A nanobody against a putative cold-shock DNA-binding protein

The binder covers a face of this putative cold-shock DNA-binding protein where strands display phenylalanines, bordered by lysines and aspartates. The binder is a nanobody of 122 residues, with three variable loops called CDR1, CDR2 and CDR3. All structures and binding effects here come from prediction, and none from laboratory measurement.

Target sequence: MPTGTVKFFNEDKGFGFITPENGGTDVFVHVSALQRGGTLKEGQKVSYELGQDRKTGKSKAENVSAL

Starting nanobody: QVQLVESGGGLVQAGGSLRLSCAASGSIDSIDILGWYRQAPGKQRELVAVIYNKGYTSYADSVEGRSTISSDNAKNTVYLQLSSLKPEDTAVYYCNAENLLRRRSGRDGDYWGQGTQVTVSS

Modelled complex:
């Protein structure tokens, strides 16, 4: 299960980026991917799954949970 | 509607540098993320760099340390500075803008330029 730290989160727009614990490119996260709802904040540790936007191929986090 | 125009591509020798520009026009207040993607022949389009929320940036591993994304809000232009170029950086580079409003209309908020060719010779 990939894990990482929220690098940034814009509460008004409901999106941010996760820095993976094991390195690699930051992963986009939208608030709708949170399993229990709510929001994220900078520095929050999370677990997630890597997914892709079907149209663009862009990576995104899915099934995101606070740790 | 958002229109994106890339410029600054060209032929460059390995080890060289280029600065790519992406000028945005139209309904630019709705753009949340601006970025650069590239597509080499026979490969899928891949992320190069993004800039969001007034200066937060993220880079693909393949270009980290060799690229800098920046913006000039007065000119509505995003730049990608590439240095220490390698032949594997040869690709068409695309500017991308994204509006993150609603998922039901996600196709409407994802804009692409026509691309600019970067060719790195040995």
């Amino acid at each position: 299960m990939p894990t990482g730290t929220v690098k940034f989160f814009n509460e008004d727009k409901g999106f941010g980026f996760i820095t993976p614990e094991n390195g690699g490119t930051d992963v986009f996260v939208h608030v709708s991917a949170l399993q229990r709802g709510g929001t994220l904040k900078e520095g929050q540790k999370v677990s997630y799954e890597l997914g892709q936007d079907r149209k663009t191929g862009k990576s995104k986090a899915e099934n995101v949970s606070a740790l | 509607q958002v229109q994106l125009v890339e410029s600054g591509g060209g032929l460059v020798q390995a080890g060289g540098s280029l600065r790519l520009s992406c000028a945005a026009s139209g309904s630019i207040d709705s753009i949340d993320i601006l970025g650069w993607y590239r597509q080499a022949p026979g490969k899928q389009r891949e992320l190069v760099a993004v800039i969001y929320n007034k200066g937060y940036t993220s880079y693909a591993d393949s270009v980290e340390g060799r690229s800098t994304i920046s913006s000039d809000n007065a000119k509505n232009t995003v730049y990608l500075q590439l240095s220490s170029l390698k032949p594997e950086d040869t690709a068409v580079y695309y500017c991308n803008a994204e509006n993150l409003l609603r998922r039901r209309s996600g196709r409407d908020g994802d804009y692409w330029g026509q691309g600019t060719q970067v060719t790195v010779s040995s």

Numbering runs sequentially along each chain, without an antibody numbering scheme. Every swap is in the binder, and target residues are marked as such. Each variant is built from, and compared with, the best design so far.

1. Q: Can the variant with Asp32→Ile, Tyr52→Asp and Asn53→Tyr out-bind the starting design? A: No, it is predicted to fall short. Asp32 in CDR1 originally forms a salt bridge with target Lys13. In CDR2, Tyr52 covers target Phe8, Phe15 and Phe17, while Asn53 hydrogen-bonds to target Asn10. The variant has no reliable placement, but removing a charge pair and putting a carboxylate among rings are both plausible costs.

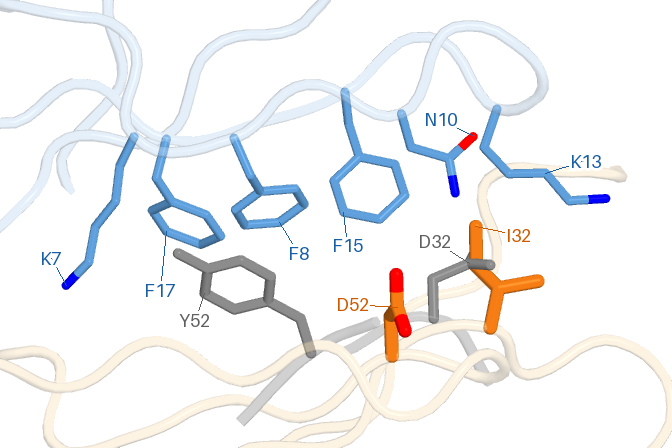
Tyr52→Asp and Asp32→Ile near target Phe8, Lys13, Phe15 and Phe17, with old side chains gray, new ones orange and target residues blue. Only one of the repeated predictions is pictured each time, with dashes for its possible hydrogen bonds; the discussion ignores those that don't recur across predictions.

2. Q: Do Tyr59→Arg and Leu100→Glu improve complementarity with the target? A: No, predicted binding worsens. Tyr59 in CDR2 only grazes target Thr25, whereas Leu100 in CDR3 rests against target Phe15 and Phe28. The new arrangement is uncertain, though burying glutamate against those rings would probably cost it favorable contact with water.

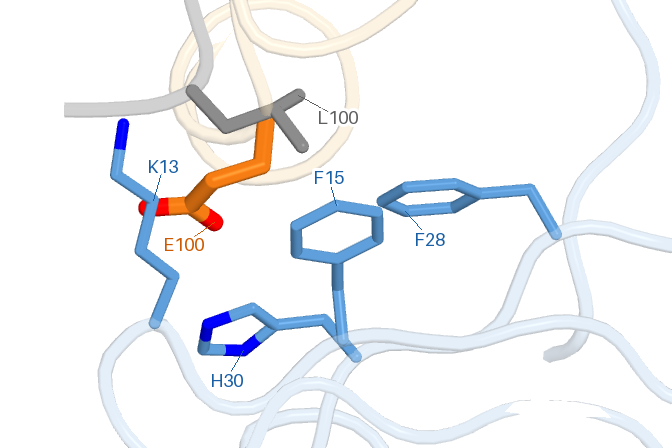
Leu100→Glu beside target Phe15 and Phe28.

3. Q: How does predicted affinity change with Glu98→Asn and Leu100→Tyr? A: It falls. Glu98 in CDR3 pairs with target Lys58, and neutral asparagine cannot keep that salt bridge. Tyrosine also adds bulk beside target Phe15 and Phe28. Without a dependable structure, either could be responsible.

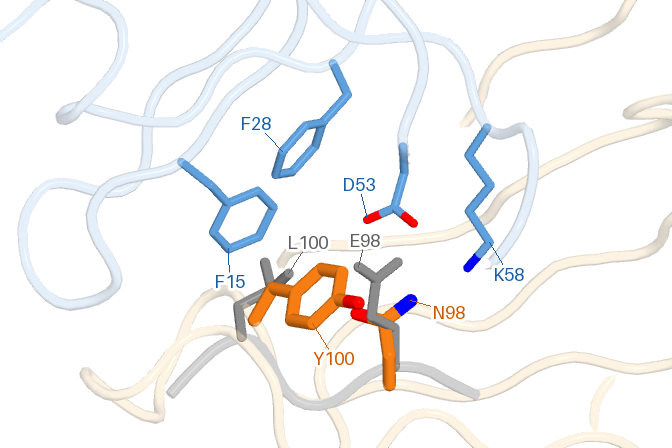
Leu100→Tyr and Glu98→Asn near target Phe15, Phe28 and Lys58, with the variant laid onto the earlier pose.

4. Q: What is the verdict on Ile33→Glu with Asn53→Tyr: tighter, looser or the same? A: Looser, by prediction. Ile33 in CDR1 nestles among target Phe15, Phe17 and Phe28, an oily site that should suit a charge poorly. The variant cannot be placed with confidence, and losing Asn53's hydrogen bond may also matter.

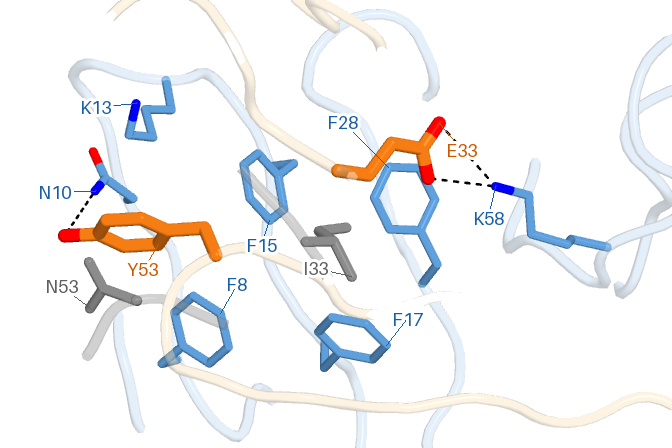
Asn53→Tyr and Ile33→Glu near target Phe8, Asn10, Phe15, Phe17 and Phe28.

5. Q: After Arg103→Gly, Gly106→Tyr and Arg107→Gly, all in CDR3, does predicted binding go down? A: No, it goes up. Arg103 no longer holds a like charge near target Lys60. Tyr106 reaches target Phe28, Asp53 and Lys60, where glycine made no steady contact. Position 107 largely releases target Lys55, which now pairs with the binder's Asp108, although Tyr52 leaves target Phe15. Less repulsion and more ring contact may both help. These swaps carry forward in the new best design so far.

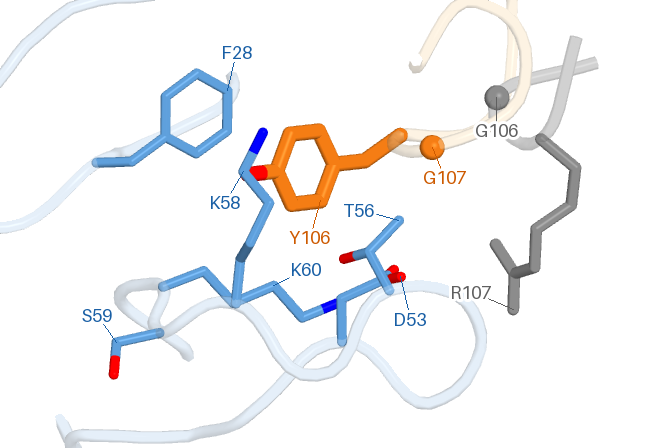
Gly106→Tyr and Arg107→Gly near target Phe28, Asp53, Thr56 and Lys60, with the old binder laid onto the new pose.

6. Q: Would you expect Ile33→Met and Tyr106→Arg to destabilise the complex? A: No, stability likely stays about the same. Methionine meets the same target phenylalanines as isoleucine. Arg106 keeps target Phe28 and Asp53 and hydrogen-bonds to the backbone of target Ser59, but approaches the like charge of target Lys58. Gains and costs may cancel, and neither swap is kept.

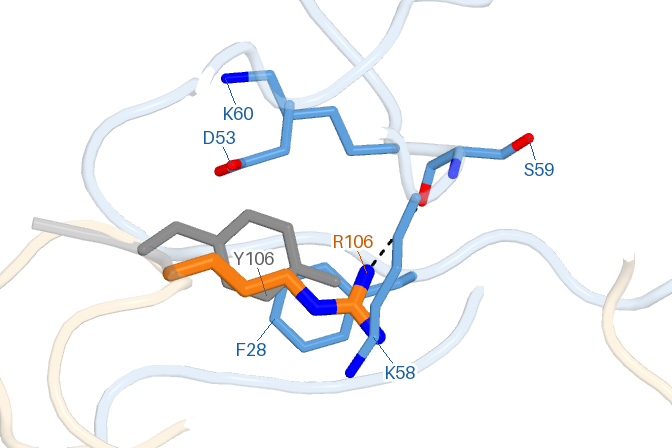
Tyr106→Arg among target Phe28, Asp53, Lys58 and Ser59.

7. Q: Can Asn53→Arg, Ser58→Arg and Asn96→Val beat the best design so far? A: No, the prediction falls far short. Asn53 touches target Phe8, Ser58 in CDR2 hydrogen-bonds to target Asp26, and Asn96 in CDR3 to target Lys58. No convincing structure emerges, but valine's side chain cannot hydrogen-bond, and the arginines may crowd their sites.

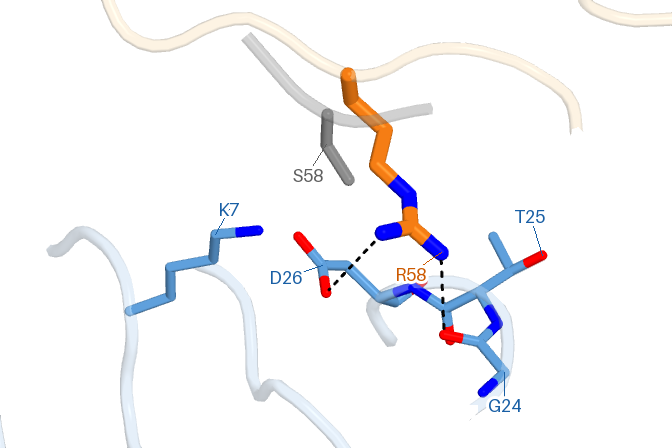
Ser58→Arg near target Thr25 and Asp26.

8. Q: Do Asp32→Trp, Arg104→Leu and Asp110→His make a better fit to the target? A: No, predicted binding worsens greatly. In CDR3, Arg104 only brushes target His30, but Asp110 pairs with target Lys58, as Asp32 does with target Lys13. The variant's placement is unresolved, and forfeiting both salt bridges is a likely cause.

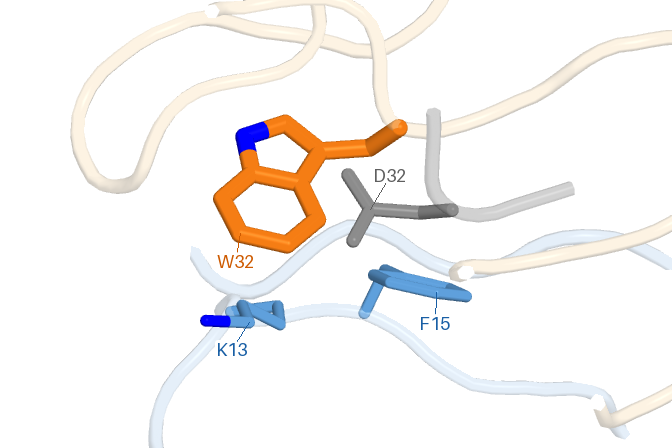
Asp32→Trp beside target Lys13 and Phe15.

9. Q: What happens to predicted affinity with Asp32→Tyr, Tyr56→Leu and Asn96→Tyr? A: It drops. Tyr56 in CDR2 lies against target Phe8 and hydrogen-bonds to target Glu42, a bond leucine cannot make. Bulky rings also replace the small partners of target Lys13 and Lys58. The new contacts are too uncertain to separate these effects.

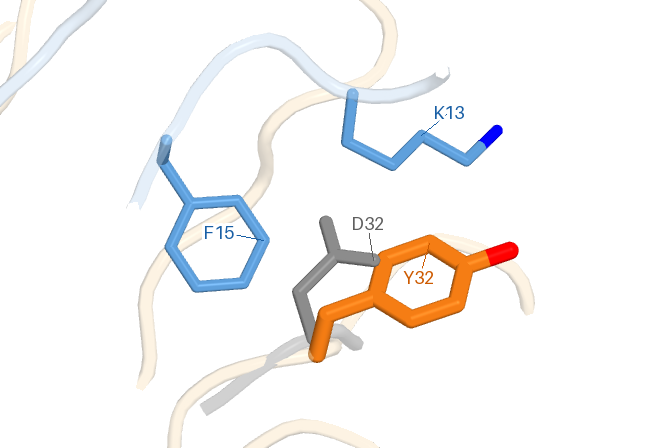
Asp32→Tyr beside target Lys13 and Phe15.

10. Q: Is binding tighter, looser or the same with Tyr52→His and Glu98→His? A: Much looser, in the prediction. Histidine offers target Phe8 and Phe17 a smaller, more polar ring, and offers target Lys58 no negative charge. Both losses may count, though the variant has no trustworthy placement.

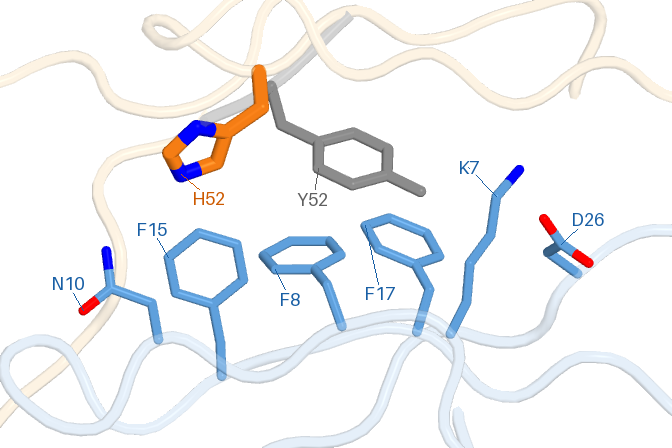
Tyr52→His near target Phe8 and Phe17, with the variant laid onto the earlier pose.

11. Q: After Ser58→Tyr, Leu100→Asn and Tyr106→Asn, does predicted binding go down? A: Yes, it does. Leu100 and Tyr106 both cover target Phe28, and small polar amides would presumably cover it less well. Tyrosine may also be too long for serine's bond to target Asp26. How the variant sits remains unclear.

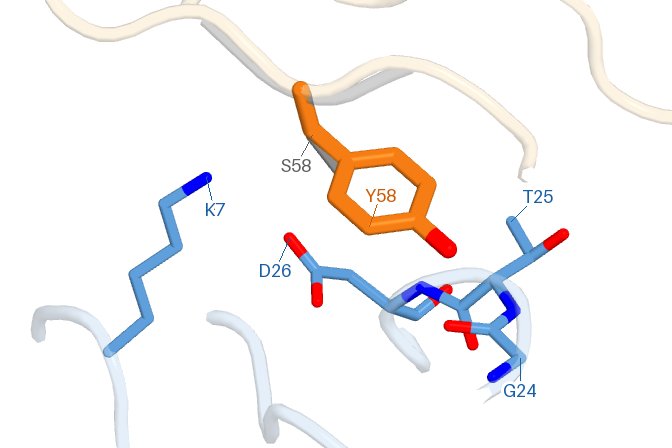
Ser58→Tyr near target Thr25 and Asp26, with the variant laid onto the earlier pose.

12. Q: Would you expect Tyr56→Glu and Tyr106→Asp to destabilise the complex? A: Yes, it is likely destabilised. The tyrosines contact target Phe8 and Phe28, respectively. No firm structure results, but the acids lack that ring surface and might be repelled by target Glu42 and Asp53.

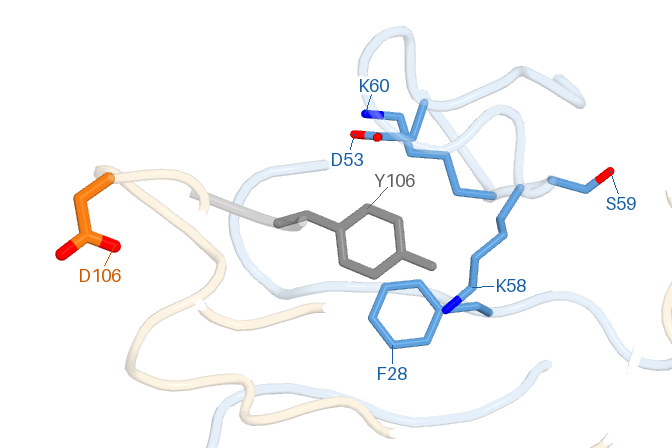
Tyr106→Asp near target Phe28, Asp53 and Lys60, with the variant laid onto the earlier pose.

13. Q: Can Ser58→Gln with Leu100→Tyr out-bind the best design so far? A: No, it is predicted to be weaker. Gln58 hydrogen-bonds to the backbone of target Asp26 and reaches target Thr25. Tyr100 keeps target Phe15 and Phe28 and adds target His30. However, the binder's Thr57 loses its backbone bond to target Lys7, and Asp108 its bridge to target Lys55. Local gains seem to cost contacts elsewhere.

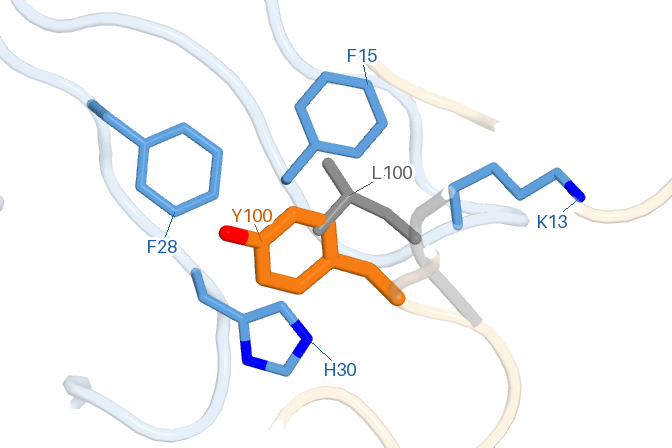
Leu100→Tyr among target Phe15, Phe28 and His30.

14. Q: Do Asp32→Ser and Glu98→Tyr improve complementarity at the interface? A: No, modelled binding worsens. The acids that pair with target Lys13 and Lys58 both become neutral, and the variant cannot be positioned reliably. Since even small serine is part of a losing variant, charge at position 32 may matter more than size.

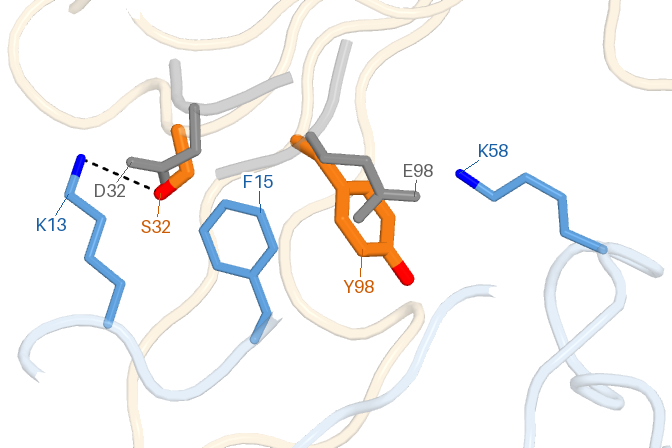
Asp32→Ser and Glu98→Tyr near target Lys13, Phe15 and Lys58.

15. Q: How does predicted affinity respond to Asn53→Trp and Asn99→Trp? A: It declines. Trp53 keeps target Phe8 and adds target Asn10 and Phe15. In CDR3, Asn99 skims target Lys13, while Trp99 finds no steady partner. The binder's Leu101 gains a backbone bond to target His30, but Ile33 leaves target Phe17 and Asp108 loses target Lys55. The bulk may unsettle the wider fit.

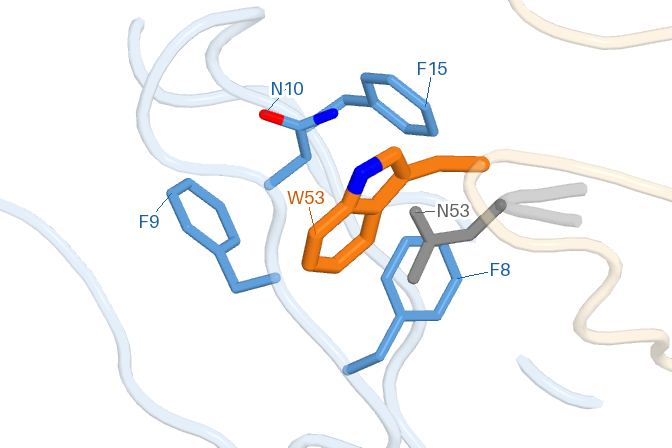
Asn53→Trp near target Phe8, Asn10 and Phe15.

16. Q: What is the verdict on Lys54→Arg, Gly103→Arg and Tyr106→Gly: tighter, looser or the same? A: Looser, as computed. Lys54 in CDR2 has no steady target contact. The other swaps partly undo variant 5, removing the ring from target Phe28 and possibly restoring repulsion with target Lys60. That reading is tentative, because the variant's placement is doubtful.

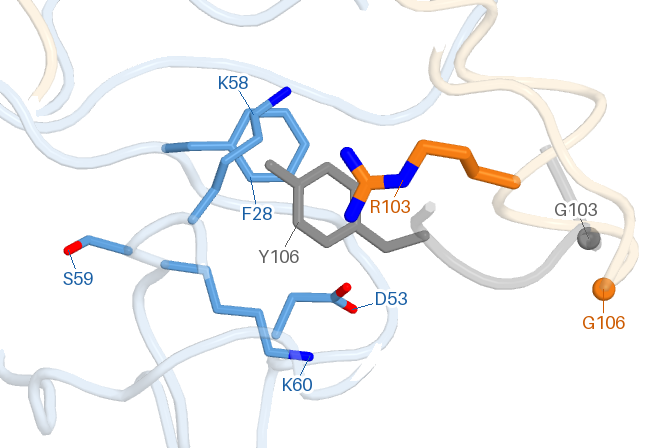
Tyr106→Gly and Gly103→Arg near target Phe28, Asp53 and Lys60, with the variant laid onto the earlier pose.

17. Q: After Gly55→Arg and Asn99→Asp, does predicted binding go down? A: No, it rises greatly. Position 55 in CDR2 has no steady target contact before or after, and position 99 loses its faint touch on target Lys13. The binder's Tyr52 gains target Asp26, Tyr106 trades target Lys60 for His30, and Thr57 loses its bond to target Lys7. These contacts do not explain the size of the gain, though loop shape or longer-range attraction might. Both swaps carry forward.

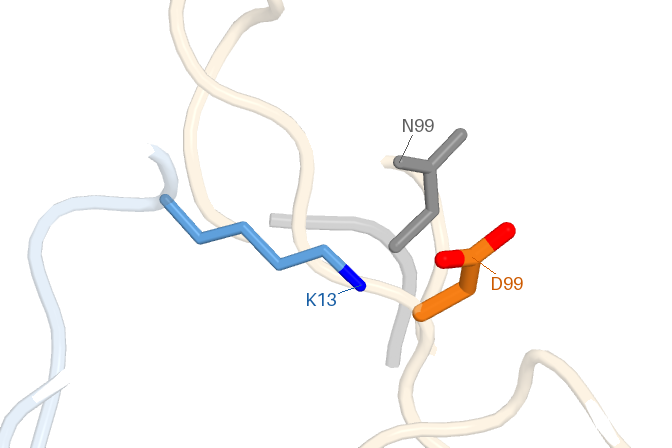
Asn99→Asp near target Lys13.

18. Q: Would you expect Tyr52→Ser and Tyr56→Glu to destabilise the complex? A: Yes, it is likely much less stable. Tyr52 covers target Phe8 and Phe17 and hydrogen-bonds to target Asp26, whereas serine meets only target Phe15. Glu56 keeps target Phe8 but exchanges target Lys7 for a hydrogen bond to target Asn10. The binder shifts, and its Lys54 pairs with target Asp12, but Ile33, Asn53 and Ser58 lose contacts. The new polar bonds apparently cannot replace the rings.

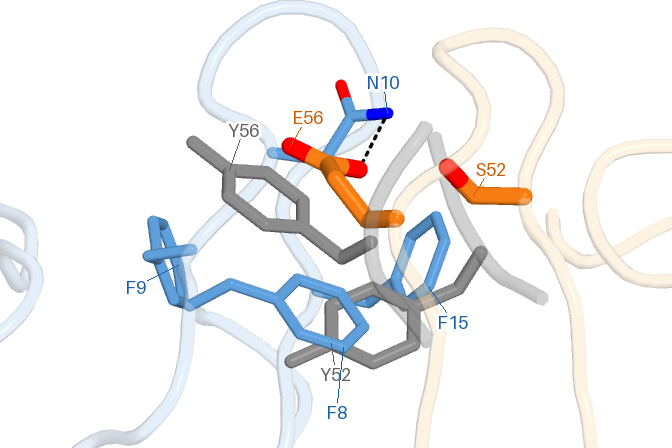
Tyr52→Ser and Tyr56→Glu near target Phe8, Asn10 and Phe15, with the old binder laid onto the new pose.

The best design overall is variant 17, carrying Gly55→Arg, Asn99→Asp, Arg103→Gly, Gly106→Tyr and Arg107→Gly. It is predicted to bind far better than the start, with moderate confidence in its interface.

Final nanobody: QVQLVESGGGLVQAGGSLRLSCAASGSIDSIDILGWYRQAPGKQRELVAVIYNKRYTSYADSVEGRSTISSDNAKNTVYLQLSSLKPEDTAVYYCNAEDLLRGRSYGDGDYWGQGTQVTVSS

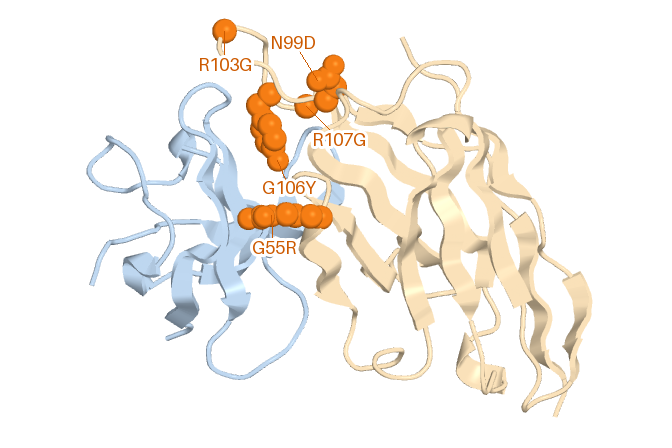
The final complex, with the target pale blue, the binder pale orange and side chains that differ from the start as orange spheres.

What does this target want from a binder? Since no swap is tested alone, the lessons are inferences. The predictions favor hydrophobic or aromatic cover over target Phe8, Phe15, Phe17 and Phe28, supplied by the binder's Ile33, Tyr52, Tyr56, Leu100 and Tyr106. Methionine at 33 with arginine at 106 appears tolerable.

Around those rings, they favor acids facing lysines: binder Asp32 for target Lys13, Glu98 and Asp110 for target Lys58, and Asp108 for target Lys55. Small polar residues suit binder positions 53, 58 and 96, and the binder's framework Tyr37 and Trp112 flank target Lys58. Arg55 with Asp99 is favored as a pair, for unclear reasons.

The predictions disfavor acids or small polar groups in place of the hydrophobic cover, removal of the salt bridges, and extra bulk where a small side chain already fits. An arginine at binder position 103, near target Lys60, is probably also best avoided.